Student: The target is thioredoxin: MEGKNTLPDNPGVPINLTDENFEEALKKYNVIVVDFWASWCMPCKMIAPVVENLAKKLQGKVVFGKLNVDECSGIPAKFNIMSIPTLIVFKNGSAADTFIGAMPEHVLEEKILAVIGD

The starting nanobody, numbered sequentially along its chain, is: EVQLVESGGGLVQPGGSLRLSCAASGRESIFRLMAWYRQAPGKGRELVAGILKNGITGYADSVKGRFTISRDNAKNTLYLQMNSLRPEDTAVYYCAAEDTSSRYDDDDFDEDGLYWGQGTLVTVSS

A model of the two together, with the target as the first chain:
Amino acid sequence: MEGKNTLPDNPGVPINLTDENFEEALKKYNVIVVDFWASWCMPCKMIAPVVENLAKKLQGKVVFGKLNVDECSGIPAKFNIMSIPTLIVFKNGSAADTFIGAMPEHVLEEKILAVIGD
Amino acid sequence: EVQLVESGGGLVQPGGSLRLSCAASGRESIFRLMAWYRQAPGKGRELVAGILKNGITGYADSVKGRFTISRDNAKNTLYLQMNSLRPEDTAVYYCAAEDTSSRYDDDDFDEDGLYWGQGTLVTVSS
């Protein structure tokens, strides 16, 4: 099965990110939104279906990734993640905007499109 | 044997503040997760806030901006500063802690597997 250890070309679901594959993802995808989360965090669980829906809806324009801060400490420290949920929009390998806290799907979509449309 | 002992609960007027403390004993290593939960009469137990050993926090939406969780790893102590208290914050508040052991995936987290304190009552009433 080819692709188990490689990042997909055009994902329509959130992809799992770790300290090991994060930089590869930033190089591969022109726009990726990373959801920093943990399983003990109820607001993080509340936005999971929102992220899944947007990953499908925005397939081809925006890739979504999830990084579990319980399992990974390197990337969260690098980007000074202080609270969860936190979403960072990366545009061409650079952090372009940060959203802290849970929000409704349409609000998150508007914020993301504003970052990439400008 | 791990023991968690909460203190700082009491009766307070709406708009007031309280600071809860939780002293952990019975092990030398730092807990992976420490958290405050609460249970109001007739309701299920819910997360109020959690904090990892590296300082990353998460808050329930109902308390964000009003409550601040913190921990002192050297003293093995967890705190909750509660400001702008409302009657709906009335509950028994529980300290909880999780071992430094890794979970295998995001679904491994189990609240029943945490260490729990005895609880401290917070009543917000005029």

Tutor: Every structure and every effect on binding here is computed rather than measured.

Student: The first step is G58A+Y104S+G113Y. The binder's Gly58, in CDR2, only grazes target Trp40 and Ile84, while its Tyr104 and Gly113, in CDR3, make no steady contact. What happens?

Tutor: The result is a better predicted binder, and all three swaps carry forward. Ala58 rests against target Trp40, Cys41 and Ile84, although framework Leu47 loses touch with Trp40. The added methyl may fill a small gap, but no swap can take sole credit.

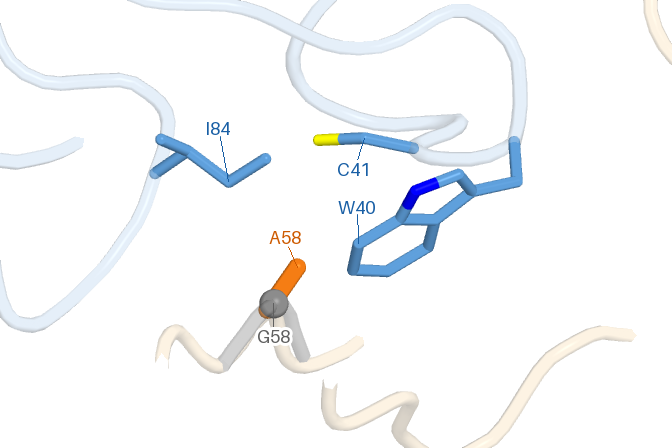
G58A beside target Trp40, Cys41 and Ile84, with the old side chain gray, the new one orange and target residues blue. The close-ups each come from a single predicted structure, whose polar contacts are dashed; only those that persist from model to model count as bonds in the text.

Student: What about L33Y? Leu33, in CDR1, lies against target Trp40.

Tutor: It is a far poorer predicted binder than the best design so far. Tyr33 still meets Trp40, so the contacts alone don't explain the drop.

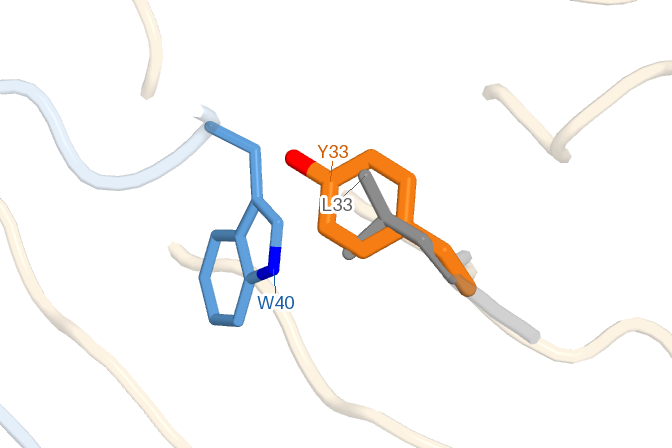
L33Y beside target Trp40.

Student: In I56Y+A58Y+R103N, CDR2's Ile56 starts on target Val69, Ser83 and Ile84, and Ala58 on Trp40, Cys41 and Ile84. CDR3's Arg103 forms a salt bridge with target Asp70.

Tutor: That gives a much poorer predicted binder, with no reliable placement on the target. Two bulky rings may crowd CDR2, and asparagine lacks the bridge's positive charge.

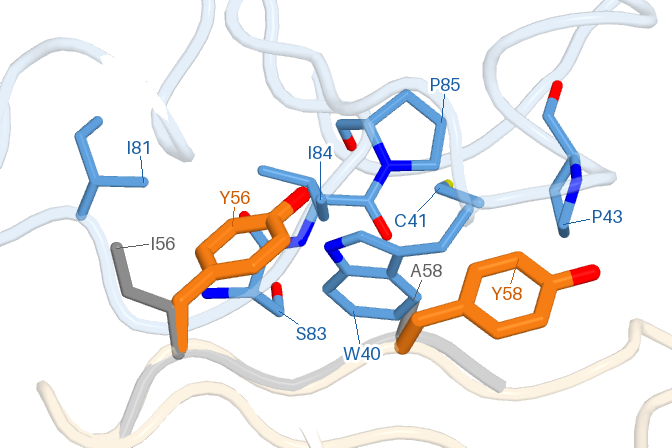
I56Y and A58Y laid onto the earlier pose, near target Trp40, Cys41, Ser83 and Ile84.

Student: And F109M? Phe109, in CDR3, touches target Ser39 and Trp40.

Tutor: This variant is a poorer predicted binder. Met109 keeps Trp40 but loses Ser39, perhaps because a flexible chain covers this surface less well than a flat ring.

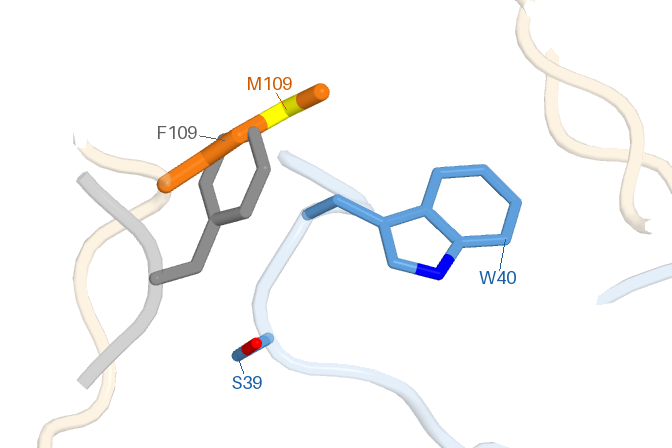
F109M with target Ser39 and Trp40.

Student: I56T changes the binder's isoleucine lying against target Val69, Ser83 and Ile84. How does it fare?

Tutor: It makes a far poorer predicted binder. Thr56 retains only Ile84. Threonine is branched like isoleucine, but probably too short and polar for this largely hydrophobic patch.

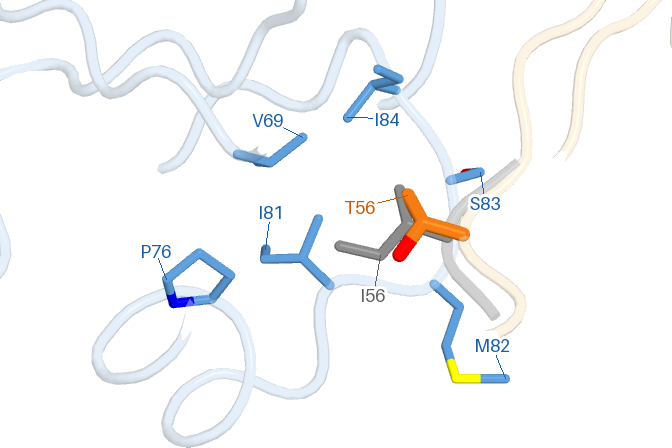
I56T with target residues including Val69, Ser83 and Ile84.

Student: F109L returns to the binder's ring on target Ser39 and Trp40. What does leucine do?

Tutor: A poorer predicted binder results, so Phe109 stays. Like methionine, leucine reaches only Trp40, suggesting that hydrophobicity alone cannot replace the ring's size and shape.

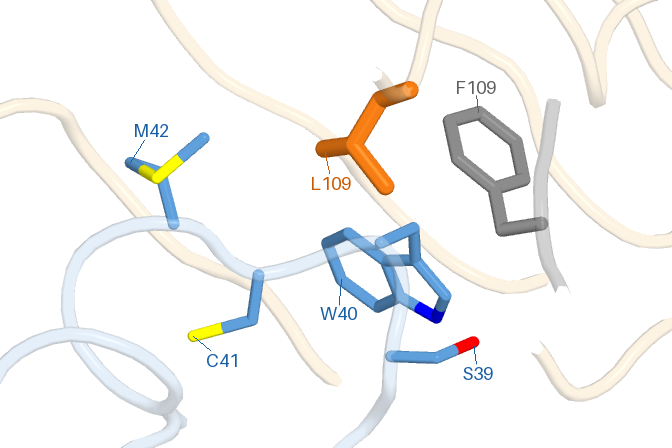
F109L near target Ser39 and Trp40, with the old binder laid onto the new pose.

Student: G50D+I56Q+T57R lies wholly in CDR2. Gly50 brushes target Trp40, Ile56 covers the Val69 patch, and Thr57 makes backbone-to-backbone hydrogen bonds with target Met82 and Ile84.

Tutor: Together they yield a much poorer predicted binder, whose position is uncertain. Backbone bonds need no particular side chain, but burying new charged and polar groups beside hydrophobic ones is probably costly.

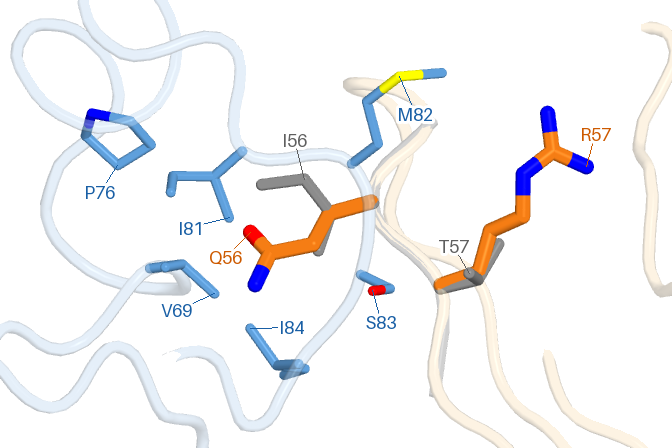
I56Q and T57R laid onto the earlier pose, near target Val69, Met82 and Ile84.

Student: What of F31I+A58G+S102V? The binder's Ala58 sits against target Trp40, Cys41 and Ile84, while its Phe31 and Ser102 have no lasting contacts.

Tutor: This is a far poorer predicted binder. Gly58 merely skims Trp40 and Ile84, and neither Ile31 nor Val102 engages the target. Losing the methyl is a plausible cause, though the other swaps could alter loop shape.

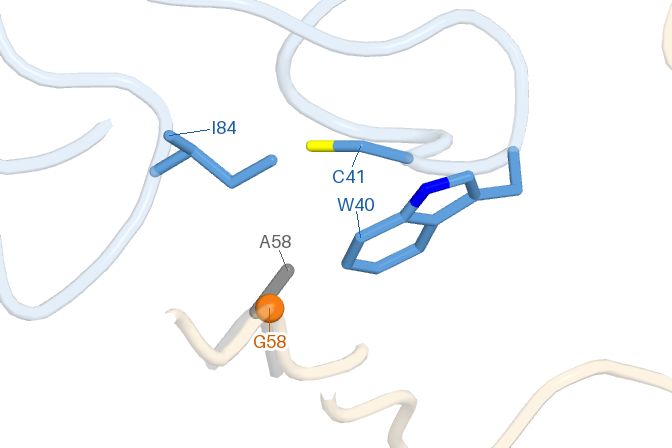
A58G with target Trp40, Cys41 and Ile84.

Student: Next is L52F+Y59M+F109S. In CDR2, Leu52 leans on target Trp40 and Tyr59 grazes target Pro43. The binder's Phe109 meets Ser39 and Trp40.

Tutor: The design is a much poorer predicted binder and has no dependable pose. Removing the ring at 109 may contribute, as the single swaps there suggest, and Phe52 may be too large.

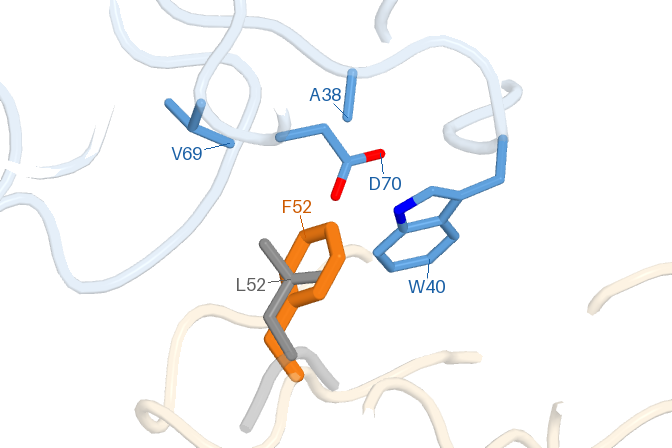
L52F with target Ala38, Trp40, Val69 and Asp70.

Student: And L114D? Leu114, in CDR3, has no steady partner on the target.

Tutor: It is a better predicted binder and becomes the best design so far. Asp114 has no steady partner either, but the binder's Phe109 gains contact with target Lys45. The loop may settle differently, although the contacts offer no direct explanation.

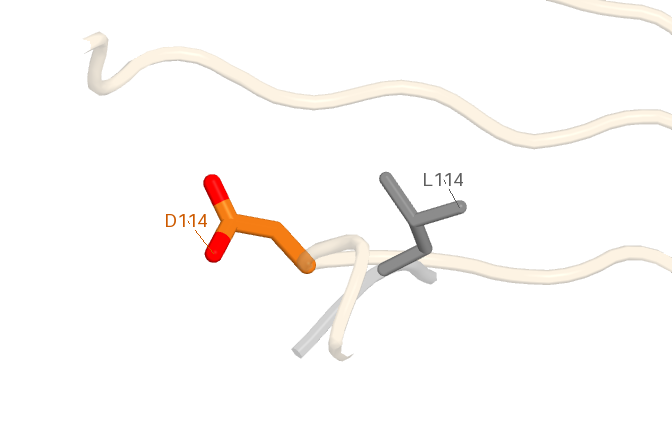
L114D, with no target residue close enough to draw.

Student: How about L33M+G50I+I56Y? The binder's Leu33 rests on target Trp40, its Gly50 barely reaches that ring, and its Ile56 meets target Val69, Ser83 and Ile84.

Tutor: Out comes a far poorer predicted binder, with no trustworthy placement. Extra bulk at 50 and 56 could hold CDR2 away from the target, but the effects can't be separated.

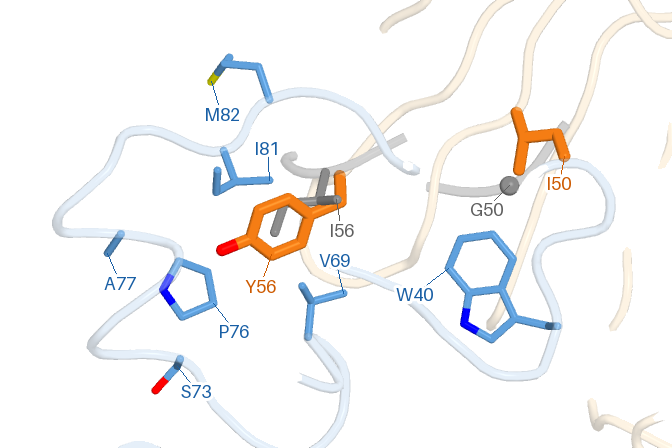
I56Y and G50I with target residues including Trp40, Val69 and Ile81.

Student: In R32Q+L33D+I51L, CDR1's Arg32 starts in a salt bridge with target Asp70. The binder's Leu33 lies on target Trp40, which its Ile51 only brushes.

Tutor: That combination is a much poorer predicted binder, and it cannot be placed with confidence. Glutamine removes the bridge's positive charge, while aspartate would put a negative one against tryptophan. Either could hurt.

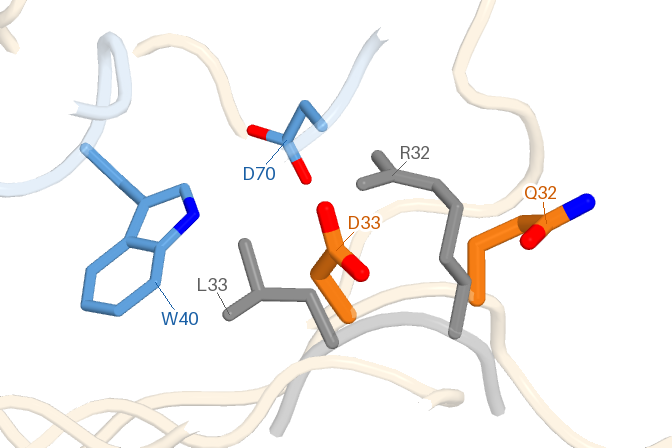
L33D and R32Q with target Trp40 and Asp70.

Student: What about R32Y+I56A+F109I? The binder's Arg32 pairs with target Asp70, its Ile56 covers the Val69 patch, and its Phe109 now touches target Met42 and Lys45.

Tutor: It is a far poorer predicted binder, lacking a clear pose. Losing a charge while shrinking two hydrophobic side chains may loosen all three CDRs at once.

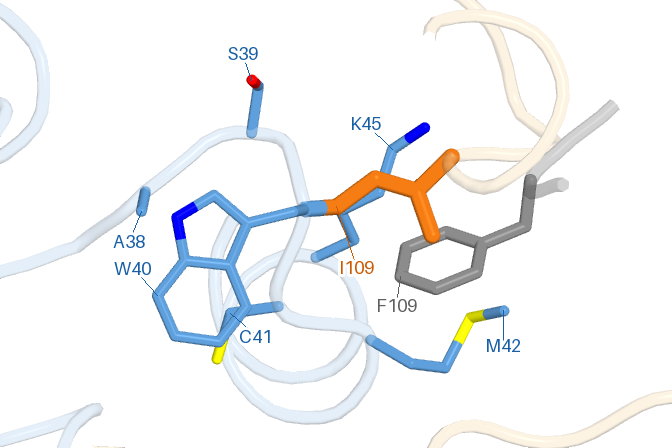
F109I with target residues including Trp40, Met42 and Lys45.

Student: What does I56Y do alone, replacing the binder's isoleucine on target Val69, Ser83 and Ile84?

Tutor: By itself it produces a much poorer predicted binder with no reliable placement. Since the smaller threonine also fares badly, the patch seems to favor a medium-sized, nonpolar side chain.

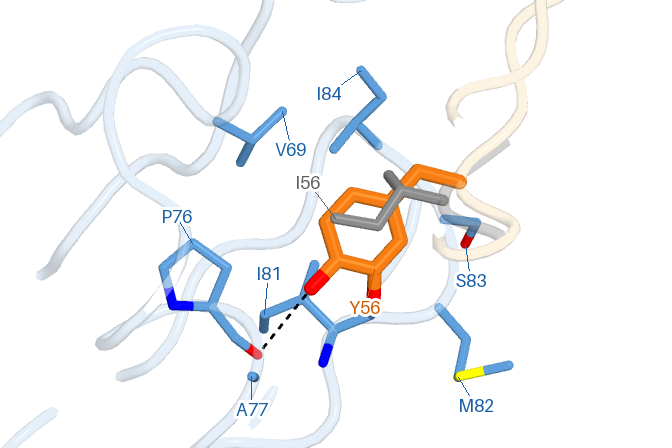
I56Y with target residues including Val69, Ser83 and Ile84.

Student: And A58V, where the binder's alanine meets target Trp40, Cys41 and Ile84?

Tutor: The valine version is a far poorer predicted binder. It keeps those contacts and adds target Pro43, so touching more need not mean fitting better. Its branched side chain may strain a space suited to a methyl.

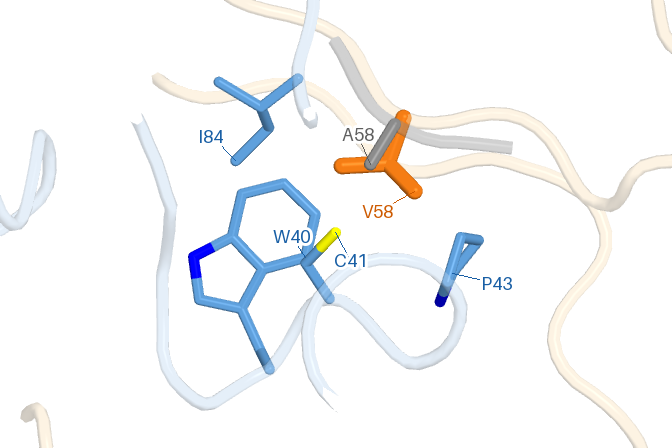
A58V with target Trp40, Cys41, Pro43 and Ile84.

Student: E98S changes CDR3's Glu98, which makes no sustained target contact. What follows?

Tutor: This step gives a better predicted binder, and the swap is kept. Ser98 makes no sustained contact either, but elsewhere the binder's Arg32 settles against target Asp70, its Leu47 meets target Met42, and its Ser104 backbone hydrogen-bonds to target Glu71. The effect looks indirect, perhaps through loop shape or less negative charge near those acidic residues.

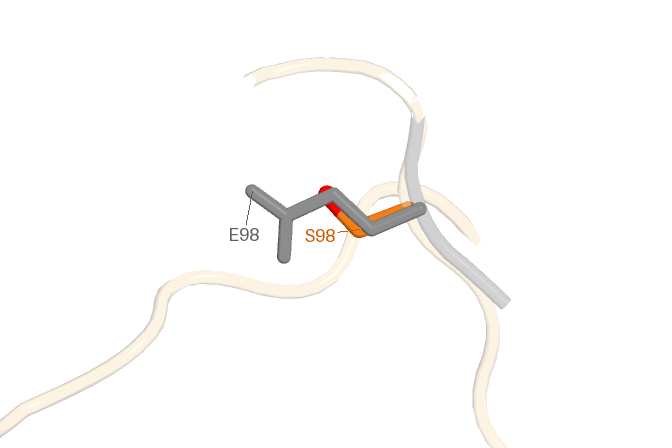
E98S, with no target residue near enough to show.

Student: How does I56Y fare in this background, where the binder's Ile56 touches target Ile81 as well as Val69, Ser83 and Ile84?

Tutor: Again it is a much poorer predicted binder than the best design so far, with its position unresolved. The ring probably still doesn't fit.

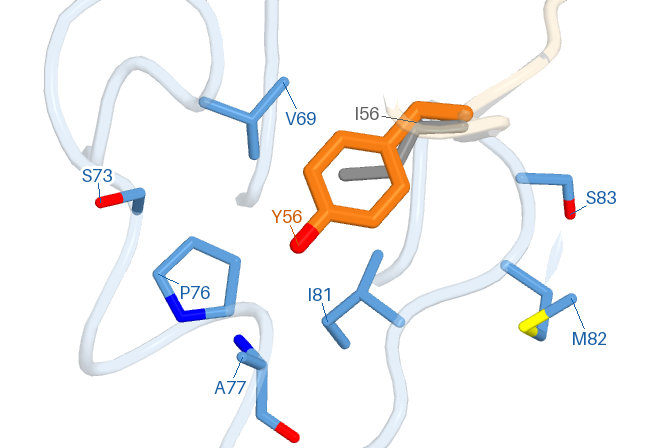
I56Y with target residues including Val69, Ile81 and Ser83.

Student: And L33Q+R103A+S104T? The binder's Leu33 sits on target Trp40. Its Arg103 now just grazes target Glu71, to which its Ser104 hydrogen-bonds through backbone and side chain.

Tutor: These make a far poorer predicted binder with no convincing pose. Glutamine may be too polar for Trp40, and threonine's methyl might disturb the Glu71 bonds, but neither is tested alone.

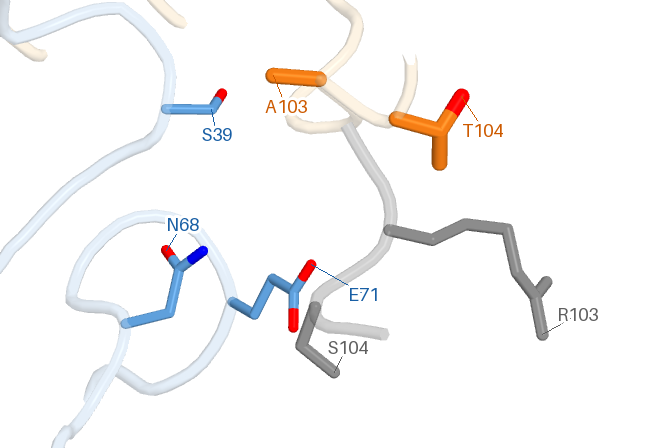
S104T and R103A laid onto the earlier pose, near target Ser39, Asn68 and Glu71.

Student: Which design is best overall?

Tutor: The one carrying G58A+E98S+Y104S+G113Y+L114D, a far better predicted binder than the start: EVQLVESGGGLVQPGGSLRLSCAASGRESIFRLMAWYRQAPGKGRELVAGILKNGITAYADSVKGRFTISRDNAKNTLYLQMNSLRPEDTAVYYCAASDTSSRSDDDDFDEDYDYWGQGTLVTVSS

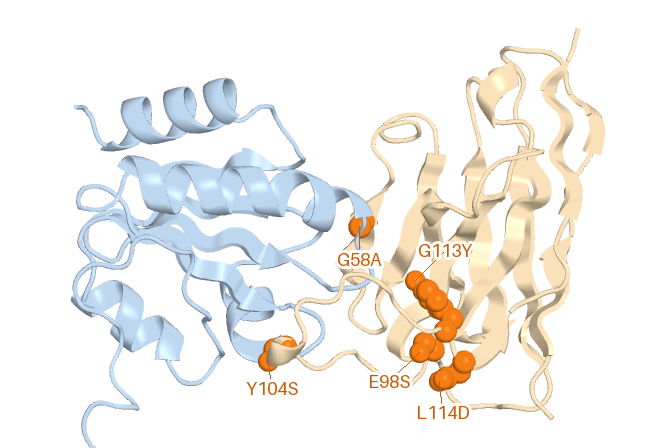
The final complex, with the target pale blue, the binder pale orange and side chains that differ from the start as orange spheres.

Student: So what does thioredoxin want from a binder?

Tutor: The predictions favor closely fitted nonpolar side chains around target Trp40, Val69 and Ile84, supplied by the binder's Leu33, Leu52, Ile56 and Ala58. Single swaps support leucine over tyrosine at 33, isoleucine over threonine or tyrosine at 56, and alanine over valine at 58. They also favor an aromatic ring at binder position 109, which ends up against target Trp37, Ser39, Cys44, Lys45 and Ala48.

Polar contacts surround this core, though none is tested alone. The binder's Thr57 pairs its backbone with target Met82 and Ile84, its Arg32 offers a positive charge to target Asp70, and its Ser102 and Ser104 hydrogen-bond to target Ser39 and Glu71, respectively.

The predictions argue against adding bulk, polarity or charge to the core. They favor preserving that fit while adjusting CDR3 positions outside the contact surface, such as 98 and 114.